# Replacements in a minibinder designed against Globin-2

Target, Globin-2: VSQADIAAVQTSWRRCYCSWDNEDGLKFYQTLFDSNSKIRHAFESAGATNDTEMEKQANLFGLMMTQFIDNLDDTTALNYKISGLMATHKTRNVVDPALFAIALNELVKFIGNQQPAWKNVTAVILSQMKIALSSN

Starting minibinder: LPGETEEERIKRLTKELKEAIEDLKRVREKYGEVIADIAGELDALIRSYEEFIGSMSADILDDNVRYLRKRIREIEEAAQ

In silico complex, binder last:
């Protein structure tokens, strides 16, 4: 990813994150679930069956994305944070990278701006997630 | 730290993260009107940390202490 891509995504995400824990994070998760029955089923199988649990997961997703985006210009720090997240998911046996790919693709649609930059950035994040998951 | 148990490490890092969150609140209050869009971002970040700190592992706590300290320095530098 270029520095221009990084700057565009950082600006775009920070604006979205300003209202993420109030409204936009839950709205994203509702859109994600309405559009993706596999993700809805996985989420419900993990016990998250109401808006309160959905909002918690959306807020956690937003926190993790903020840290990933803030570290796009520091590959070592970015990979460390992604590995830490994936290690947590391995411990809980939540290890399907296809679900992360779907969620990131839906995030790009939800954001609605800077699409080429967002696609480049989410591809990098997903690639590192897959590497972290496959290394045990 | 040498000789530190996992339980002691979690307690120490939890305290350090709580201190970093309080520092972030001071930075939000001091710079929230000076740097464009920063108040909303920091409010969301603070609320998320307060929601999730109790469920973090020691490694996650350590990572987040480092992240917040870095973020605070970046904001202070941007405000100059």
């Amino acid at each position: 990813v270029s520095q221009a891509d990084i700057a565009a995504v950082q600006t775009s995400w920070r604006r979205c994150y300003c209202s993420w824990d109030n409204e936009d994070g839950l709205k994203f998760y509702q859109t994600l679930f309405d559009s993706n029955s596999k993700i809805r089923h996985a989420f419900e199988s993990a016990g998250a069956t109401n808006d309160t649990e959905m909002e918690k997961q959306a807020n956690l997703f937003g926190l993790m994305m903020t840290q990933f985006i803030d570290n796009l210009d520091d590959t070592t720090a970015l990979n460390y944070k992604i590995s830490g997240l994936m290690a947590t998911h391995k411990t809980r046996n939540v290890v399907d990278p296809a679900l992360f790919a779907i969620a990131l693709n839906e995030l790009v649609k939800f954001i609605g701006n800077q699409q080429p930059a967002w696609k480049n950035v989410t591809a990098v994040i997903l690639s590192q997630m897959k590497i972290a998951l496959s290394s045990n | 730290l040498p000789g530190e148990t996992e339980e002691e490490r979690i307690k120490r890092l939890t305290k350090e993260l709580k201190e970093a969150i309080e520092d972030l609140k001071r930075v939000r209050e001091k710079y929230g009107e000076v740097i464009a869009d920063i108040a909303g971002e920091l409010d969301a970040l603070i609320r998320s940390y307060e929601e999730f700190i109790g469920s973090m592992s020691a490694d996650i706590l350590d990572d987040n202490v480092r992240y917040l300290r870095k973020r605070i320095r970046e904001i202070e530098e941007a405000a100059q």

All structures and binding effects described here are computed predictions, not experimental measurements.

## p.Arg47Leu

The replacement p.Arg47Leu is predicted to diminish binding sharply. In the starting design, the first parent sequence, binder Arg47 on helix 2 forms a salt bridge with target Asp21. Leucine cannot supply that charge, which may explain why no reliable complex emerges.

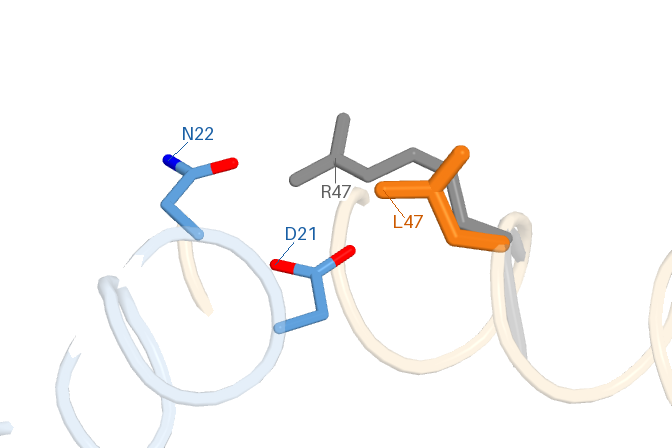
p.Arg47Leu overlaid on the parent pose, with the old side chain gray, the new one orange and target Asp21 and Asn22 blue. Dashes in these pictures mark polar contacts in a single prediction; only those that persist from model to model count as bonds in the text.

## p.Glu41Asn + p.Ala44Asp + p.Tyr67Asn

This variant ranks far lower, and its docking is uncertain. It removes binder Glu41's salt bridge to target Arg14, puts a charge where Ala44 meets target Tyr17, and takes away the Tyr67 ring that lies against target Gln67, Asp70 and Lys81. Any of these could be responsible.

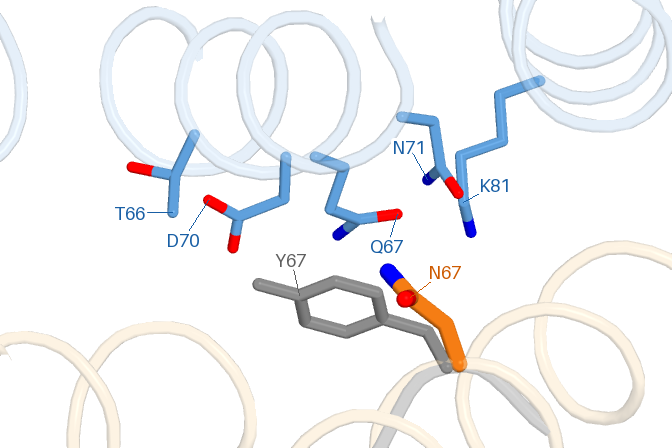
p.Tyr67Asn overlaid on the parent pose, near target Gln67, Asp70 and Lys81.

## p.Glu41Tyr

With p.Glu41Tyr, predicted binding is much stronger. The binder's helix 2 glutamate pairs with target Arg14 but sits close to the like-charged Asp70. Tyrosine instead hydrogen-bonds to that aspartate and packs against target Arg14, Tyr17 and Thr66. Relieved repulsion and broader packing probably outweigh the lost salt bridge, even though binder Ser48 also loses its hydrogen bond to target Tyr17. This variant becomes the parent sequence.

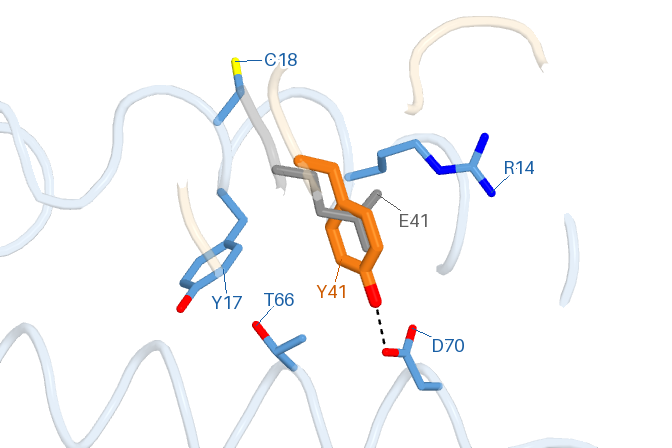
p.Glu41Tyr among target Arg14, Tyr17, Thr66 and Asp70.

## p.Ala36Phe + p.Phe52Leu + p.Arg71Lys

Together, these replacements are predicted to be strongly deleterious. Binder Phe36, in a loop, only grazes target Arg15. Leu52 keeps the phenylalanine's contacts with target Lys56, Asn59 and Leu60 and adds Leu63, while Lys71 retains the salt bridge to target Asp70 but not the arginine's packing against it. These modest differences do not readily explain so large a drop.

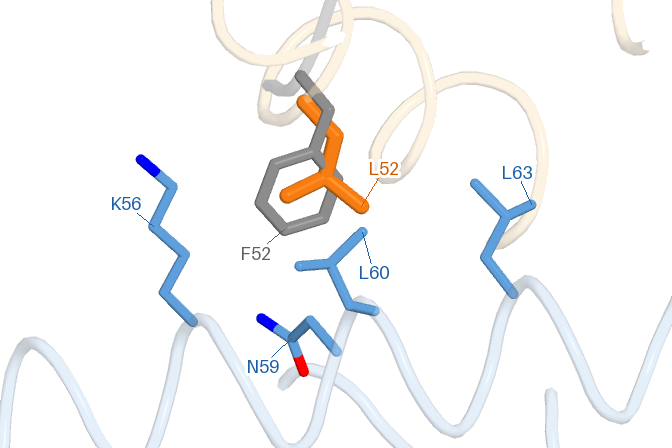
p.Phe52Leu beside target Lys56, Asn59, Leu60 and Leu63.

## p.Lys11Glu + p.Ser48Thr + p.Glu51Val

This combination is predicted to boost binding. Binder Ser48 only brushes the target, whereas Thr48 hydrogen-bonds to target Tyr17 and packs against Leu63, plausibly helped by its extra methyl group. Binder position 11, on helix 1, makes no lasting contact either way, and Val51 gives up the glutamate's marginal contacts with target Lys56 and Asn59. Threonine is the likeliest contributor, though it is not tested alone. All three replacements enter the parent sequence.

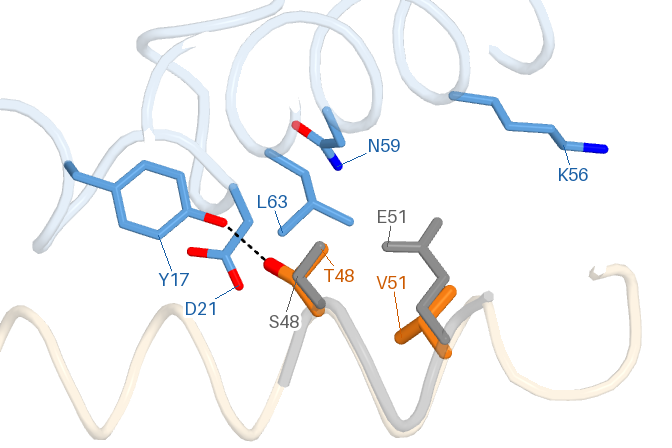
p.Ser48Thr and p.Glu51Val near target Tyr17, Lys56, Asn59 and Leu63.

## p.Phe52Gln + p.Arg66Leu + p.Tyr67Thr

Predicted binding is weaker for this variant. Binder Gln52 keeps target Leu60 but loses the phenylalanine's packing against Lys56 and Asn59. On helix 3, Thr67 still touches target Gln67 but hydrogen-bonds to Lys81 in place of Asp70, and binder position 66 stays out of contact. The loss of either aromatic ring could account for the decline.

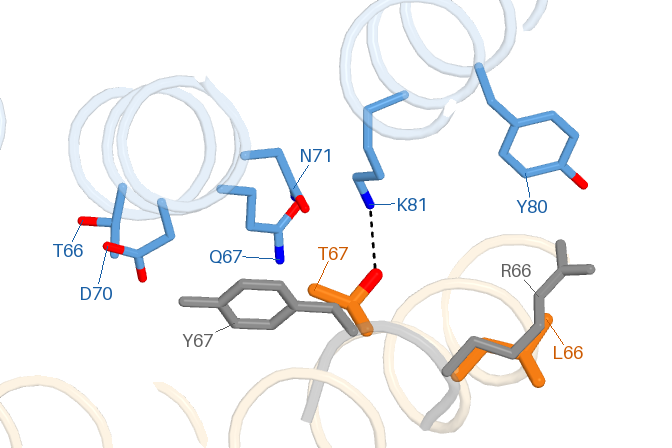
p.Tyr67Thr and p.Arg66Leu near target Gln67, Asp70 and Lys81.

## p.Ala44Lys

Lysine at binder position 44 is predicted to destabilize the complex markedly. The parent's alanine fits against target Tyr17 and Cys18. Lysine leaves Cys18 and extends to target Trp20 and Asp21, while binder Arg47 loses its hydrogen bond to the Cys18 backbone. The long side chain seems to disturb a close fit.

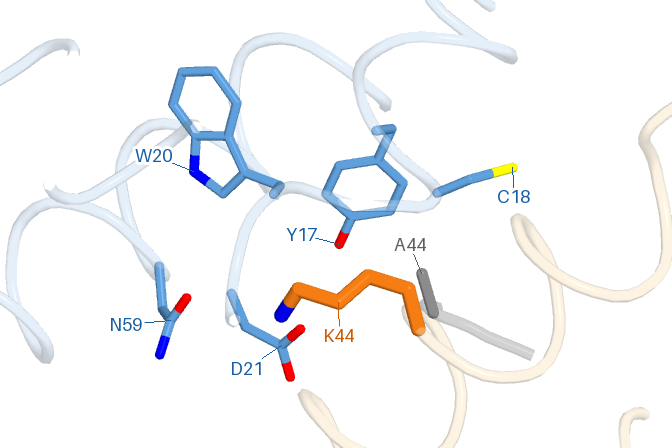
p.Ala44Lys beside target Tyr17, Cys18, Trp20 and Asp21.

## p.Phe52Arg + p.Lys70Asn + p.Arg71Gln

The variant ranks far below the parent sequence and has no dependable binding mode. Neutral amides cannot keep the salt bridges from binder Lys70 to target Asp74 and from binder Arg71 to target Asp70. Arg52 would also bring positive charge toward target Lys56. These possible costs cannot be separated.

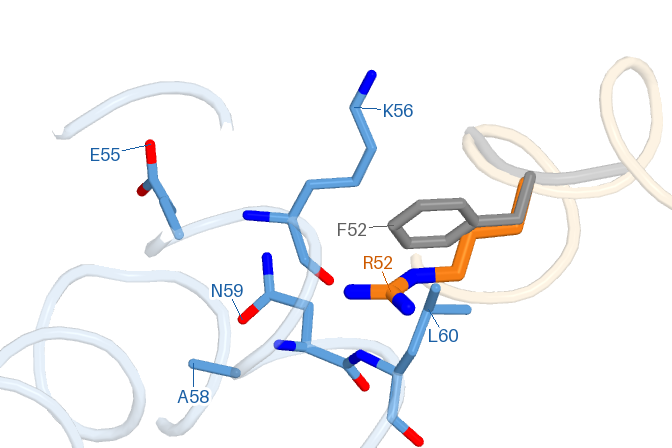
p.Phe52Arg overlaid on the parent pose, near target Lys56, Asn59 and Leu60.

## p.Tyr41His + p.Arg66Gln + p.Glu74His

These replacements are predicted to diminish binding. Binder His41 packs against target Arg14 and Tyr17 but lacks the tyrosine's contact with Thr66 and hydrogen bond to Asp70. Binder positions 66 and 74 have little or no target contact before or after, so the shorter reach of histidine at 41 is the most plausible cause.

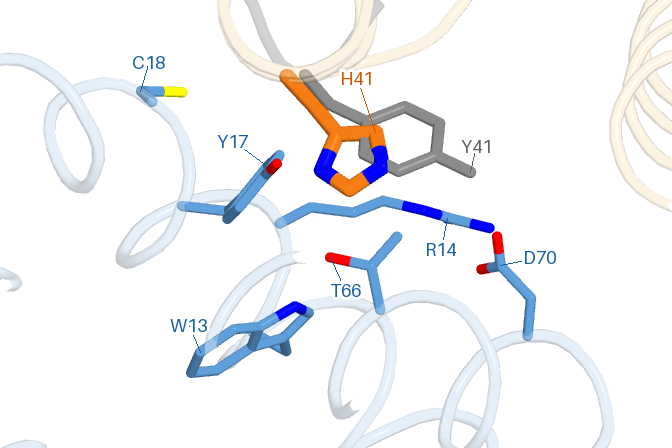
p.Tyr41His among target Arg14, Tyr17, Thr66 and Asp70.

## p.Ala44Val + p.Thr48His + p.Arg71Tyr

Here predicted binding is far weaker, and the binder cannot be placed with confidence. Binder Val44 and His48 add bulk where smaller residues meet target Tyr17, and Tyr71 cannot form the salt bridge to target Asp70. Crowding, lost charge or both may be involved.

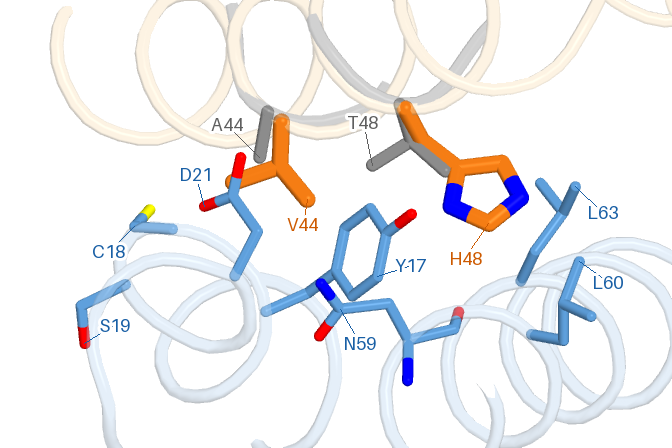
p.Thr48His and p.Ala44Val overlaid on the parent pose, near target Tyr17, Cys18 and Leu63.

## p.Tyr41Glu + p.Ala44Arg + p.Tyr49Leu

A large loss of binding is predicted, with no settled pose. Binder Glu41 restores the acid that sat near target Asp70, and Arg44 is long, like the unfavorable lysine. Leu49 lacks the hydroxyl through which binder Tyr49, lying against target Leu63, hydrogen-bonds to target Gln67.

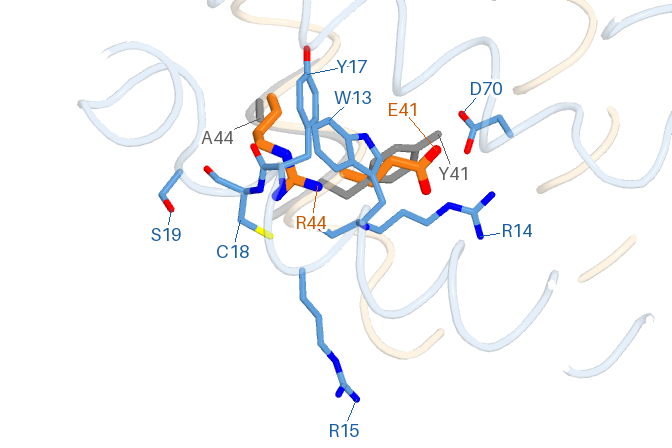
p.Ala44Arg and p.Tyr41Glu overlaid on the parent pose, near target Arg14, Tyr17, Cys18 and Asp70.

## p.Ala44Gly + p.Leu45Ala + p.Asp63Glu

This set ranks much lower and yields no trustworthy complex. Shrinking binder Ala44 and Leu45 strips nonpolar surface that covers target Tyr17, and glycine may also loosen helix 2. Binder Asp63 only skims target Tyr80 and Lys81, so its conservative replacement seems a less likely cause.

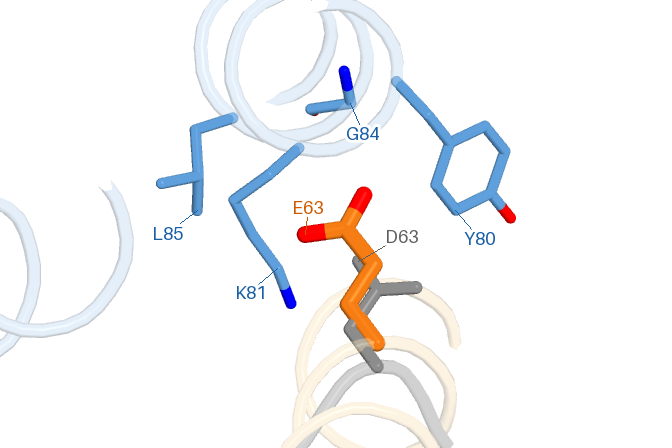
p.Asp63Glu near target Tyr80 and Lys81.

## p.Asp37Ala + p.Tyr67Phe + p.Arg71Met

The combination is predicted to be highly deleterious, leaving the binder's position unresolved. Each replacement removes a polar group that the parent sequence uses. The binder's loop residue Asp37 forms a salt bridge with target Arg15, while its Tyr67 hydroxyl and Arg71 charge both engage target Asp70. Nonpolar side chains apparently cannot stand in for this whole set.

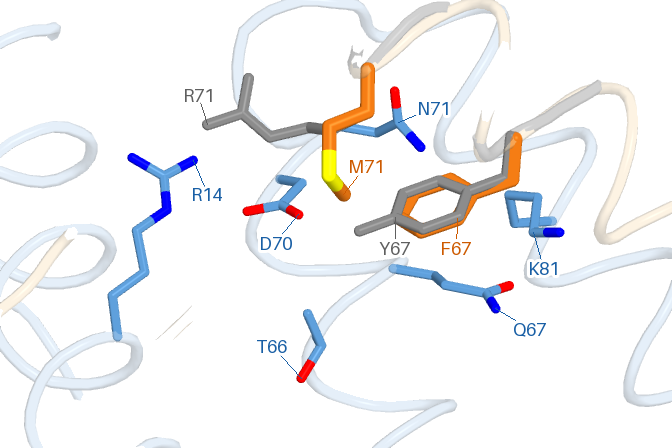
p.Tyr67Phe and p.Arg71Met overlaid on the parent pose, near target Arg14, Gln67 and Asp70.

## p.Asp37Gly + p.Tyr41Asp + p.Tyr67His

Predicted binding falls steeply, and the docking is again unreliable. Binder Gly37 cannot pair with target Arg15, and both tyrosines that hydrogen-bond to target Asp70 are gone. Binder Asp41 may also repel that carboxylate.

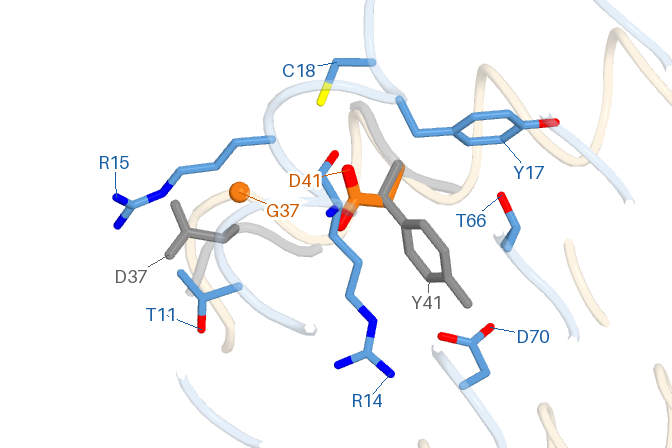
p.Tyr41Asp and p.Asp37Gly overlaid on the parent pose, near target Arg14, Arg15 and Asp70.

## p.Tyr41Glu + p.Tyr49Leu + p.Phe52Gln

These replacements are predicted to destabilize the complex severely, and no convincing pose results. They remove aromatic rings along binder helix 2 that cover target Arg14, Leu63 and Leu60, respectively. Reversing the beneficial tyrosine replacement at 41 probably contributes, though the other two may add to the loss.

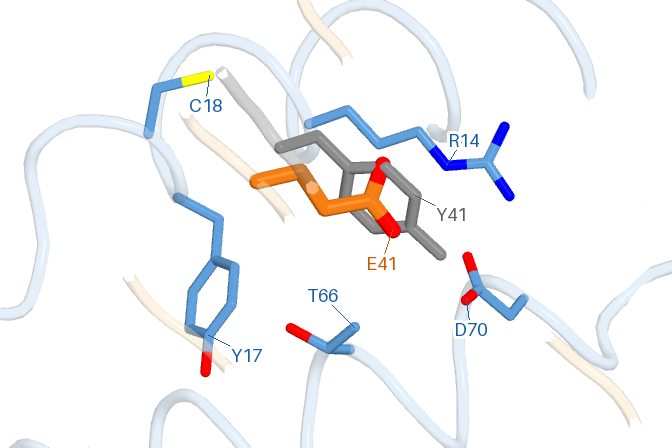
p.Tyr41Glu near target Arg14, Tyr17, Thr66 and Asp70.

## p.Arg71Tyr

On its own, p.Arg71Tyr ranks far lower, with no well-defined complex. Binder Arg71 packs against target Asp70 and forms a salt bridge with it, which appears to outweigh its proximity to the like-charged target Arg14. Tyrosine is neutral and may fit poorly here. This replacement could by itself account for the earlier drop in the variant containing it.

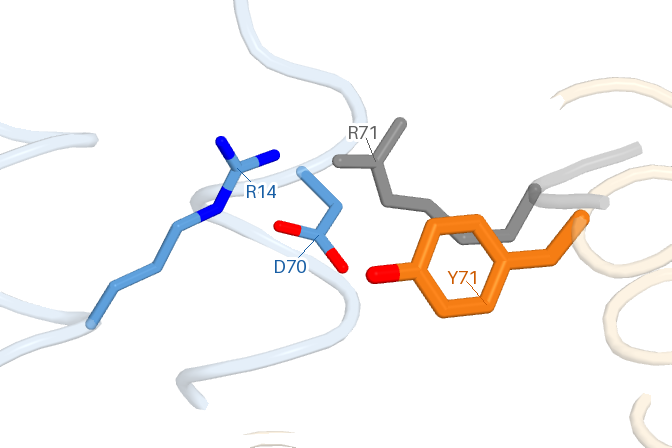
p.Arg71Tyr beside target Arg14 and Asp70.

## p.Phe52Met

Methionine at binder position 52 is predicted to diminish binding. It reaches the same target residues as phenylalanine, Lys56, Asn59 and Leu60, but binder Tyr49 loses its hydrogen bond to target Gln67 and Asp37 no longer packs against target Arg15. A rigid ring may seat the helix better than a flexible chain.

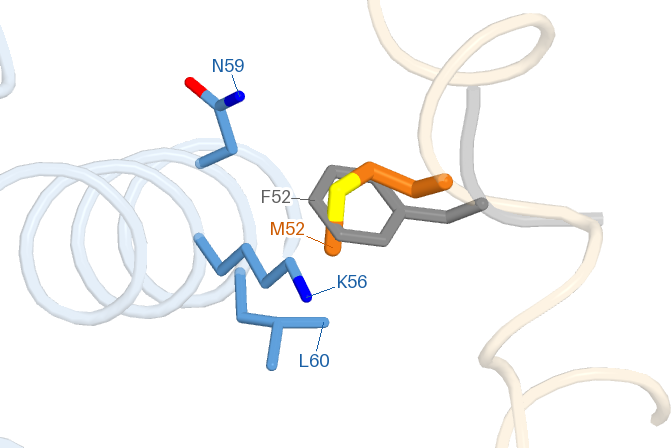
p.Phe52Met against target Lys56, Asn59 and Leu60.

## p.Leu45Tyr

For p.Leu45Tyr, predicted binding is much weaker. The binder's leucine packs against target Tyr17, and tyrosine extends this to target Leu63 and Thr66. However, binder Arg47 loses its hydrogen bond to the target Cys18 backbone, suggesting that the extra bulk shifts the helix despite touching more of the surface.

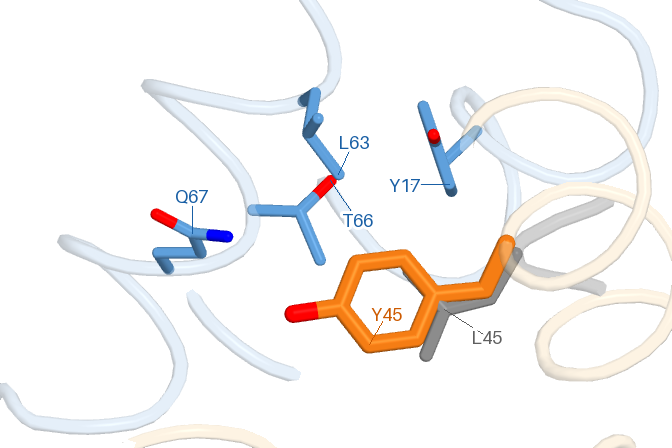
p.Leu45Tyr among target Tyr17, Leu63 and Thr66.

## p.Ala44Glu

The replacement p.Ala44Glu is predicted to be deleterious. Like lysine, binder Glu44 abandons target Cys18 for Trp20 and Asp21, and Arg47's backbone hydrogen bond disappears. The glutamate hydrogen-bonds to the backbone of target Asp21 but lies near its negative charge. Since either charge ranks below alanine, size is probably the shared problem.

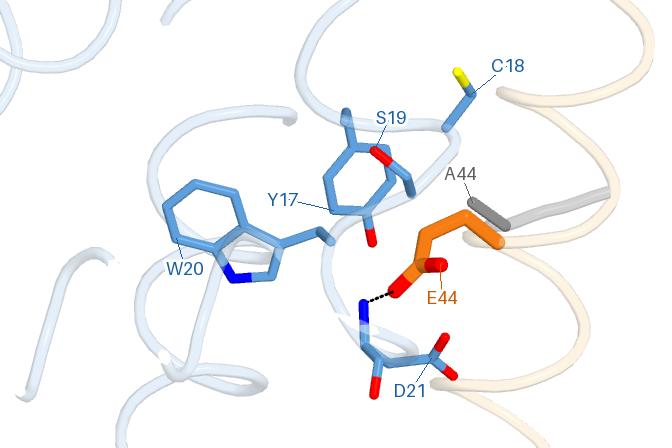
p.Ala44Glu beside target Tyr17, Cys18, Trp20 and Asp21.

## What Globin-2 favors in a binder

The best design carries p.Lys11Glu + p.Glu41Tyr + p.Ser48Thr + p.Glu51Val. It ranks far higher than the start, and its interface is predicted with confidence.

Its sequence is: LPGETEEERIERLTKELKEAIEDLKRVREKYGEVIADIAGYLDALIRTYEVFIGSMSADILDDNVRYLRKRIREIEEAAQ

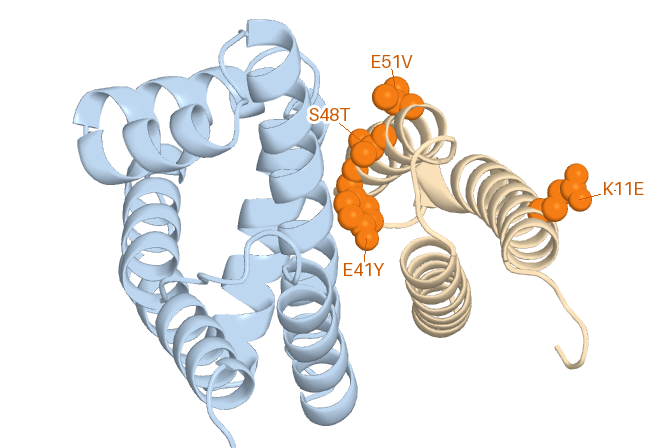
The final complex, with the target pale blue, the binder pale orange and side chains that differ from the start as orange spheres.

On binder helix 2, the predictions favor tyrosine at 41, packing against target Arg14 and Thr66 and hydrogen-bonding to Asp70. Around target Tyr17 they favor a close fit from binder Ala44, Leu45 and, less certainly, Thr48. Binder Phe52 covers target Lys56, Asn59 and Leu60, and Tyr49 lies on target Leu63, although it is never replaced alone.

The predictions also favor matched charges, most clearly binder Arg47 opposite target Asp21 and binder Arg71 opposite target Asp70. Binder Asp37, Lys70 and Tyr67 engage target Arg15, Asp74 and Asp70, respectively, but their support comes only from combined replacements. Binder Asn64 hydrogen-bonds to target Gln67 and remains untested.

The changes to avoid, on these predictions, are an acid at binder position 41, long side chains at 44, a bulky ring at 45, loss of the ring at 52 and loss of the arginine at 47 or 71. Reaching more target residues is not enough, particularly when the new side chain disturbs its neighbors' contacts.